# Nanobody substitutions against a YlbF family regulator

The nanobody covered a largely helical surface of its target, a YlbF family regulator from Gemmatimonadota, where hydrophobic side chains lay among polar and charged ones.

Target sequence: MEMSDRDRIFERASEVGRLISQTAEYSYLRSAMRDIDGDEEARTRLDSIRELQEKLIGFLEREEEPPEDLRSELGRLSEEMQTSMRYQSLISAQANFDKLMERVHQSIAEGVKTGEQSRIILPT

Starting nanobody: QVQLQESGGGLVQAGGSLRLSCAVSGIPSGIFNWYWYRQAPGKQRELVAIITGGGITDYADSAKGRFTISRDNTKNTVYLQMDNLKPEDTAVYYCNARLIFLSYWGQGTQVTVSS

A model of the two together, with the target as the first chain:
């Protein structure tokens, strides 16, 4: 059974995913997430922020003014997280991984642009 | 809803300066990583600058030494100071906030640098 051009694209994308998983950026991000998961207080704090943000979004979608205590609680949790070493590690690891992924996306975009230019020359 | 509003764009001569602002509402700015991206006509969006929730900064090679990202949490605002501007800096500039699975974008502000 011959592999289609679509199948080739998906095979290569899977290879890229495997390579990404082997990077230091990915490994550090995984480690930072694991440290949060193993620290019940830190994990609970992140969950609380997520829940409060969802409540805030709900008020804004209904065009209602959010309660003052909701905004104050989000601010308090935010300040506590800014001084947390586990949180600082997570956000640094995330920033580095996001930078890697941006470079991957740029490489894909450049490949598409190069392929478009080569269509006139029939690049088989 | 979360609102990110960019401002400070405009027309400037080469060698000039602009300061972009990203005003934030609906989220606590200090727990997010903040990004400035730009997209020139006909080009892919590219990352320009990062400031983490902890204040660590990083820059694309094209921006190093000329651009400075900063943040004022009391005003819930993120800034991009752009000095020694060049025609190739012409683009729509976007701010973006991320925390794990959350991502919020602004609408963009136009920067045009004439030679």
């Amino acid at each position: 059974m011959e592999m289609s051009d679509r199948d080739r694209i998906f095979e290569r994308a899977s290879e890229v995913g495997r390579l990404i998983s082997q990077t230091a950026e990915y490994s550090y991000l995984r480690s930072a997430m694991r440290d949060i998961d193993g620290d019940e207080e830190a994990r609970t704090r992140l969950d609380s922020i997520r829940e409060l943000q969802e409540k805030l979004i709900g008020f804004l979608e209904r065009e209602e003014e959010p309660p003052e205590d909701l905004r104050s609680e989000l601010g308090r949790l935010s300040e506590e997280m800014q001084t947390s070493m586990r949180y600082q590690s997570l956000i640094s690891a995330q920033a580095n991984f996001d930078k890697l992924m941006e470079r991957v996306h740029q490489s894909i975009a450049e490949g598409v642009k190069t392929g478009e230019q080569s269509r006139i020359i029939l690049p088989t | 809803q979360v609102q990110l509003q960019e401002s400070g764009g405009g027309l400037v001569q080469a060698g000039g300066s602009l300061r972009l602002s990203c005003a934030v509402s609906g989220i606590p700015s200090g727990i997010f990583n903040w990004y400035w991206y730009r997209q020139a006509p006909g080009k892919q969006r590219e990352l320009v600058a990062i400031i983490t929730g902890g204040g660590i900064t990083d820059y694309a090679d094209s921006a190093k030494g000329r651009f400075t990202i900063s943040r004022d949490n009391t005003k819930n605002t993120v800034y991009l100071q752009m000095d020694n501007l060049k025609p190739e800096d012409t683009a729509v500039y976007y701010c973006n906030a991320r925390l794990i699975f959350l991502s919020y974008w602004g609408q963009g502000t136009q920067v045009t640098v004439s030679s």

Numbering runs sequentially along each chain, without an antibody scheme. All structures and outcomes came from computational prediction, so real binding may differ.

## Valine in place of Ile31

Binder Ile31, in the CDR1 loop, rested against target Ile49 and Ser78 and hydrogen-bonded through its backbone to target Tyr87. With valine, the design was predicted to bind worse than the start. No reliable pose emerged to explain why.

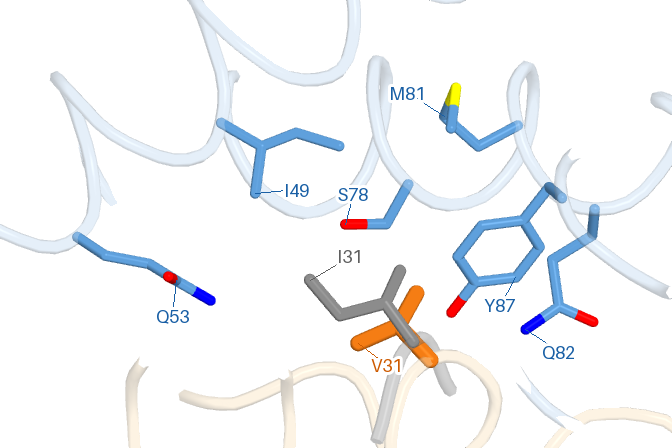
Valine (orange) in place of Ile31 (gray), with target residues including Ile49, Ser78 and Tyr87 (blue). In every panel, a dashed line is a polar contact in that particular model; some don't hold up in repeat predictions, and the text doesn't count them.

## Threonine in place of Gly53

In CDR2, Gly53 grazed target Gln82, Gln88 and Ile91. The modelled interface deteriorated with threonine. The binder's placement was uncertain, though a branched side chain may have lacked room.

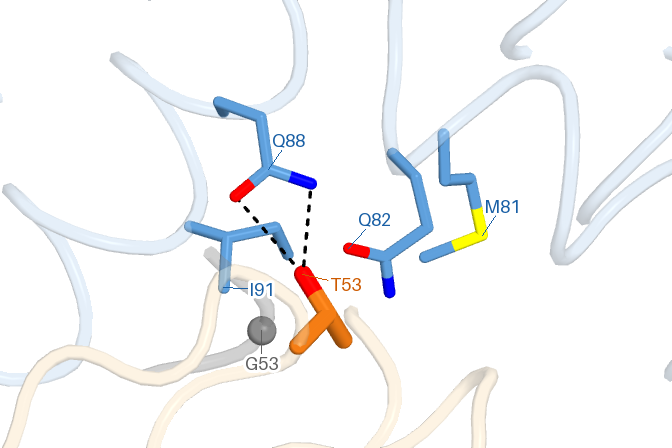
Threonine in place of Gly53, near target Gln82, Gln88 and Ile91.

## Alanine in place of Gly30, tryptophan in place of Leu99

Gly30 in CDR1 brushed target Gln82 and Tyr87, while Leu99 in CDR3 leaned on that tyrosine. The pair was predicted to bind worse. Without a dependable pose or separate tests, neither substitution could be blamed, and the start remained the working design.

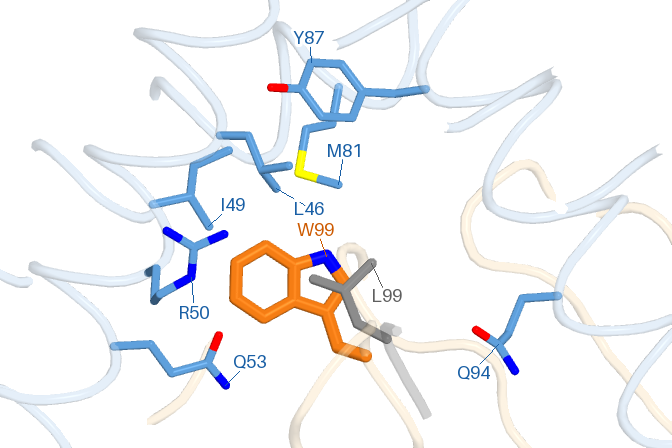
Tryptophan in place of Leu99, near target Leu46, Ile49 and Tyr87.

## Isoleucine in place of Pro28

Pro28 in CDR1 lay against target Leu74 and Ser78. Isoleucine improved the modelled interface and entered the working design. It kept only the Leu74 contact, while binder Ile50 gained packing against target Lys99. Removing proline's backbone constraint may have let the binder settle differently.

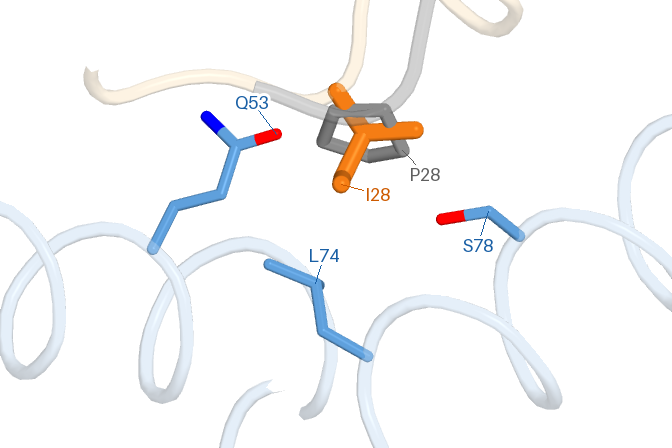
Isoleucine in place of Pro28, near target Gln53, Leu74 and Ser78.

## Threonine in place of Asn33, isoleucine in place of Gly54

Asn33 in CDR1 touched target Ile91 and hydrogen-bonded to its backbone; Gly54 in CDR2 now skimmed target Gln88 and Ile91. This design was predicted to bind far worse than the working design and could not be placed reliably. A lost hydrogen bond or crowding by isoleucine could have contributed.

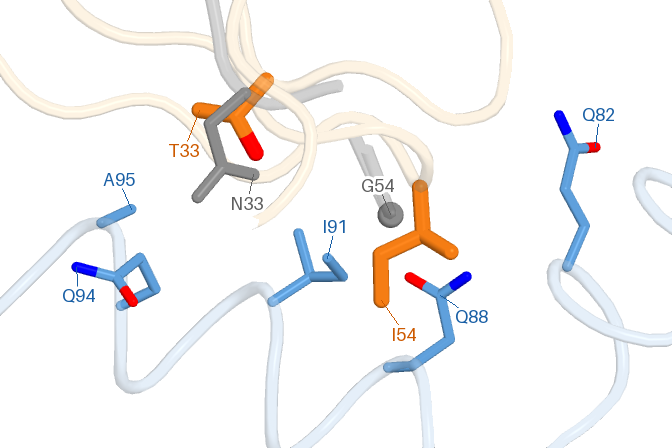
Threonine in place of Asn33 and isoleucine in place of Gly54, near target Gln88 and Ile91.

## Alanine in place of Asn33

Here binder Asn33, the partner of target Ile91, changed alone. The modelled interface deteriorated sharply, leaving no trustworthy pose. Alanine lacks the amide, which suggested that asparagine's bond to the target backbone helped anchor the binder.

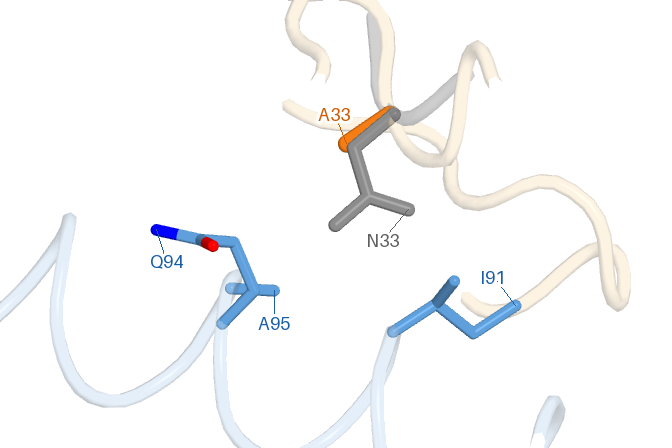
Alanine in place of Asn33, overlaid on the earlier pose near target Ile91, Gln94 and Ala95.

## Tyrosine in place of Arg98

The binder's Arg98, in CDR3, lay against the target's Asp98 in a salt bridge. With tyrosine, predicted binding was much worse. The pose was unresolved, but a neutral ring probably could not replace the charge pairing.

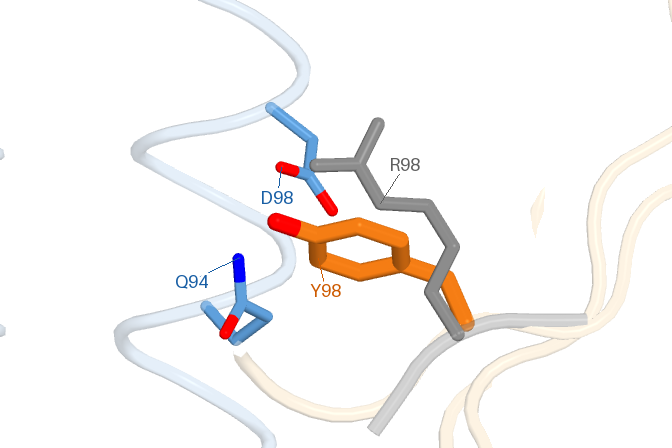
Tyrosine in place of Arg98, overlaid on the earlier pose near target Gln94 and Asp98.

## Arginine in place of Asn33, aspartate in place of Tyr35

In CDR1, Asn33 bonded to the backbone of target Ile91, and Tyr35 touched and hydrogen-bonded to target Asp98. Replacing both made the modelled interface far worse, with no reliable placement. Besides the loss of asparagine, repulsion between the two aspartates may have mattered.

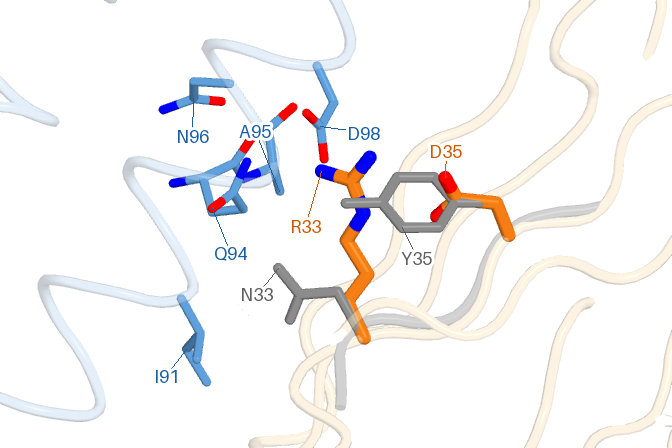
Arginine in place of Asn33 and aspartate in place of Tyr35, overlaid on the earlier pose near target Ile91 and Asp98.

## Tryptophan in place of Ile31

Binder Ile31 now contacted target Ser78 and Tyr87, retaining its backbone bond to the latter. The tryptophan design was predicted to bind far worse. The new residue met target Ile49 and Met81 instead, while binder Leu47 lost a backbone bond to target Glu102 and binder Ile50 left target Lys99. The bulky ring probably displaced the binder.

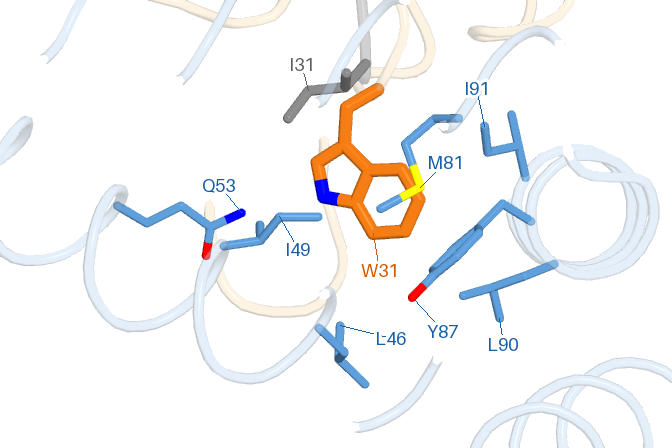
Tryptophan in place of Ile31, near target Ile49, Met81 and Tyr87.

## Leucine in place of Phe32, arginine in place of Phe101

Phe32 in CDR1 lightly touched target Gln53 and Tyr87, as Phe101 in CDR3 did target Met33. Predicted binding was essentially unchanged, and the pair was not kept. Neither new residue held a steady contact, and binder Arg98 lost its packing against target Asp98. The rings apparently contributed little here.

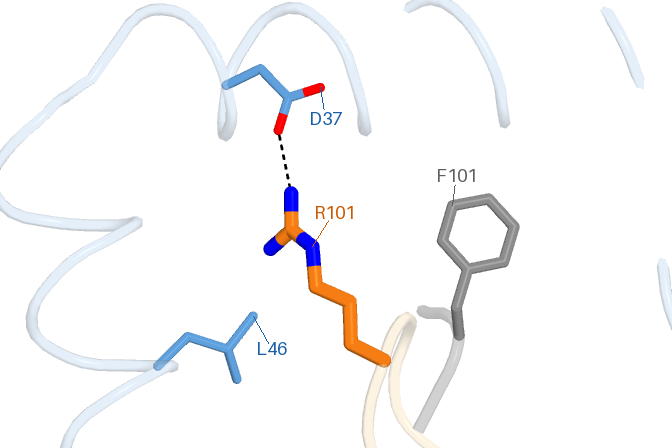
Arginine in place of Phe101, with the old binder overlaid on the new pose near target Asp37 and Leu46.

## Valine in place of Ile31, leucine in place of Ile100

Binder Ile31 sat against target Ser78 and Tyr87. Ile100 in CDR3 contacted target Leu46 and Leu90 and bonded through its backbone to target Gln94. The modelled interface improved, and both substitutions joined the working design.

Those contacts survived, and Val31 added target Met81 and Gln82. Binder Ile27 and Ser29 gained backbone bonds to target Gln53, with Ser29 also reaching target Leu74. Since valine alone had fared worse in the starting design, its fit may have depended on binder Ile28 or Leu100.

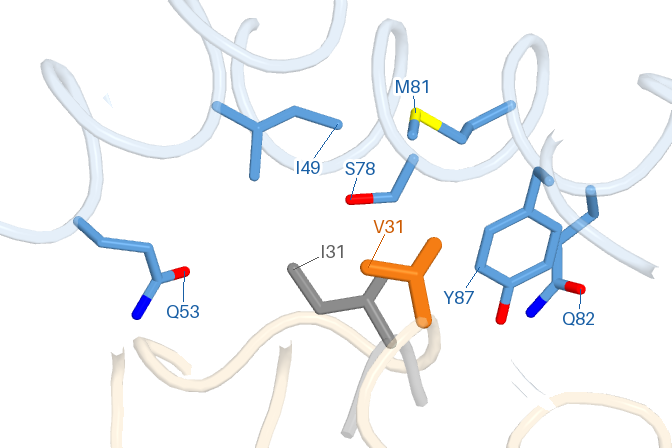
Valine in place of Ile31, near target Ser78, Met81, Gln82 and Tyr87.

## Tryptophan in place of Tyr104

Tyr104 in CDR3 rested on target Ile57. With tryptophan, the design was predicted to bind much worse. The larger ring touched target Gln53 as well as Ile57, but binder Ile27 and Ser29 lost their bonds to Gln53, and Ser29 left target Leu74. The local gain seemingly came at CDR1's expense.

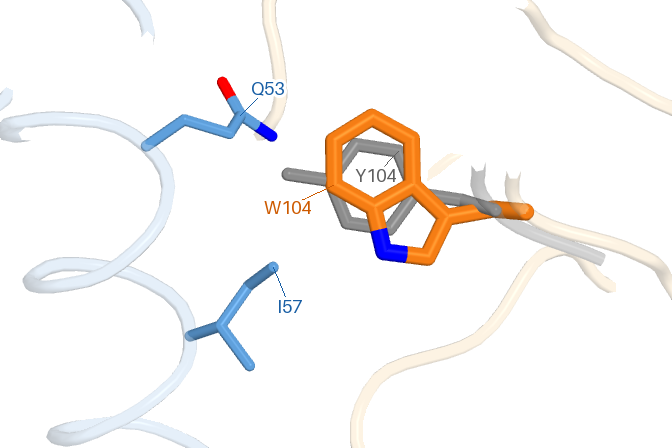
Tryptophan in place of Tyr104, near target Gln53 and Ile57.

## Aspartate in place of Gly26

Gly26 in CDR1 scarcely reached target Arg71. Aspartate left predicted binding about the same and was not retained. It formed a salt bridge with Arg71, and binder Tyr59 gained a backbone bond to target Lys99. The cost of shedding water may have offset the attraction.

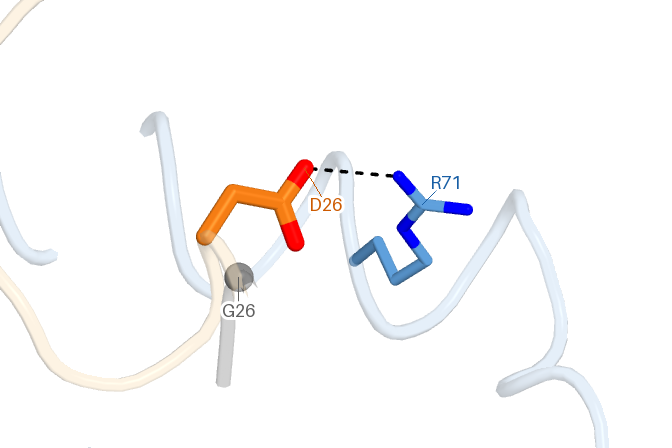
Aspartate in place of Gly26, near target Arg71.

## Arginine in place of Tyr104

Binder Tyr104, against target Ile57, was exchanged for a flexible, charged residue. The modelled interface deteriorated greatly. Arginine still touched Ile57, and binder Ile28 gained target Ser78, but the same CDR1 contacts vanished as with tryptophan. Tyrosine thus appeared to support that loop's seating.

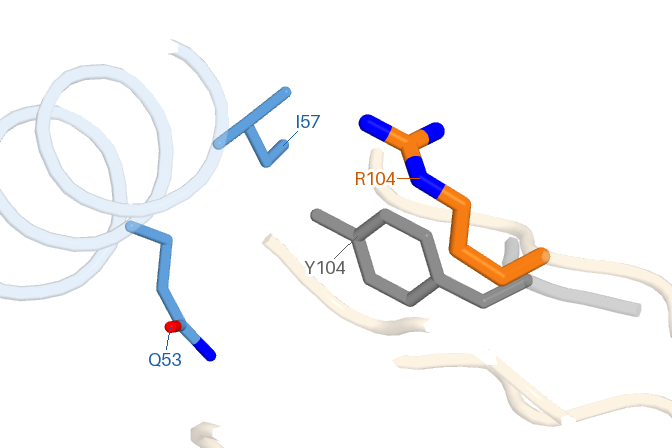
Arginine in place of Tyr104, near target Gln53 and Ile57.

## Glutamate in place of Phe101

Binder Phe101 now made glancing contact with target Arg50. The glutamate version was predicted to bind better and became the working design. Its new salt bridge with Arg50 probably outweighed the contacts CDR1 lost with target Leu74 and Gln82. Arginine, tried here earlier in a pair, had found no steady partner.

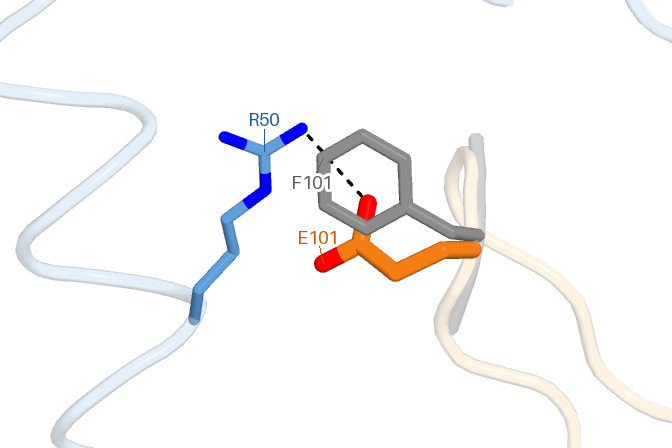
Glutamate in place of Phe101, near target Arg50.

## Isoleucine in place of Gly30, valine in place of Asp58

Binder Gly30 brushed target Gln82, while Asp58 in CDR2 lay against target Lys99 in a salt bridge. Together the substitutions improved the modelled interface, and both were kept.

Ile30 packed against Gln82 and bonded to it through its own backbone; Val58 still touched Lys99, without the charge pairing. Binder Ser29, Ile50 and Thr52 gained contacts with target Leu74, Ala95 and Ile91, respectively. Broader packing was a plausible cause, although neither substitution was tested alone.

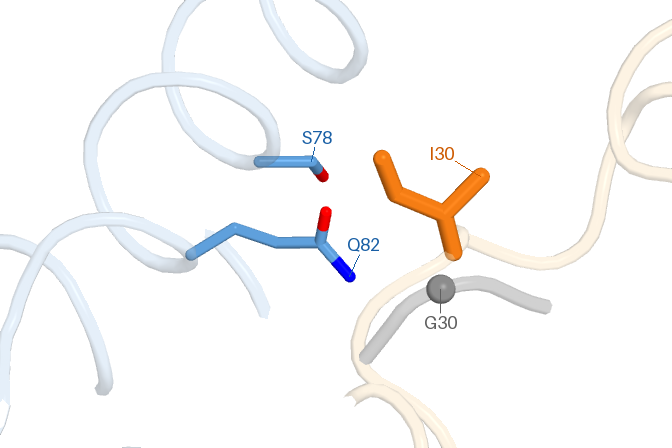
Isoleucine in place of Gly30, near target Ser78 and Gln82.

## Threonine in place of Val31, serine in place of Phe32

Binder Val31 contacted target Ser78 and Tyr87, and its neighbor Phe32 now pressed against target Gln53. This more polar design was predicted to bind worse. Thr31 kept valine's contacts and added target Met81 and Gln82, but Ser32 hardly reached Gln53. Binder Ile27 lost its bond to Gln53, and binder Ser29 and Leu99 left target Leu74 and Leu46, respectively. Either substitution might have loosened the loops.

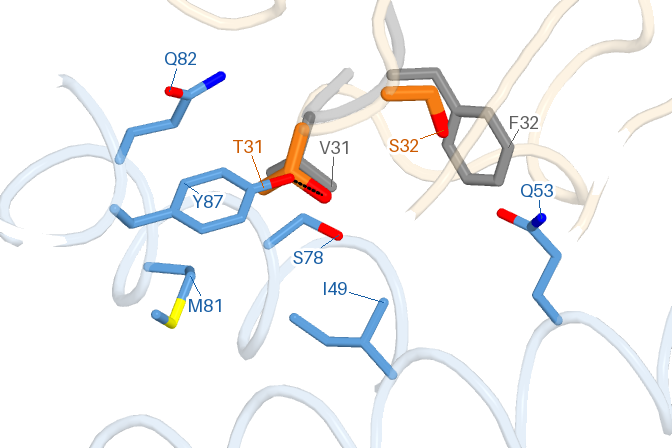
Threonine in place of Val31 and serine in place of Phe32, near target Gln53, Ser78 and Tyr87.

## The resulting design

The best design overall carried Ile28, Ile30, Val31, Val58, Leu100 and Glu101. It was predicted to bind far better than the start, with a confidently modelled interface.

Final sequence: QVQLQESGGGLVQAGGSLRLSCAVSGIISIVFNWYWYRQAPGKQRELVAIITGGGITVYADSAKGRFTISRDNTKNTVYLQMDNLKPEDTAVYYCNARLLELSYWGQGTQVTVSS

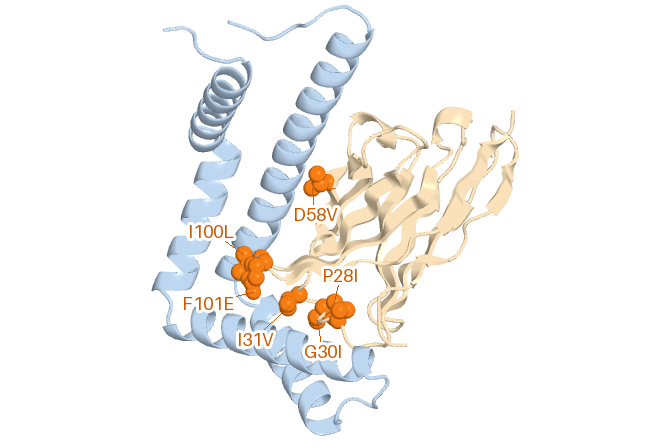
The final complex, with the target pale blue, the binder pale orange and the substituted side chains as orange spheres.

## What this target wanted from a binder

The predictions favored precise polar partners: binder Asn33 for the backbone of target Ile91, binder Arg98 for target Asp98, and binder Glu101 for target Arg50. Binder Tyr35 also bonded to Asp98 but was never changed alone.

Around these, they favored aliphatic side chains at binder positions 28, 30, 31, 58 and 100, although only position 28 improved in isolation. Binder Val31 met target Ser78 and Tyr87, and binder Leu100 met target Arg50 and Leu90. Binder Tyr104 covered target Ile57 while CDR1's backbone bonded to target Gln53.

They disfavored replacing binder Asn33, Arg98 or Tyr104, and placing tryptophan at binder position 31 or threonine at 53. An added contact did not ensure better predicted binding, especially when CDR1 lost its backbone hydrogen bonds to target Gln53 or Tyr87.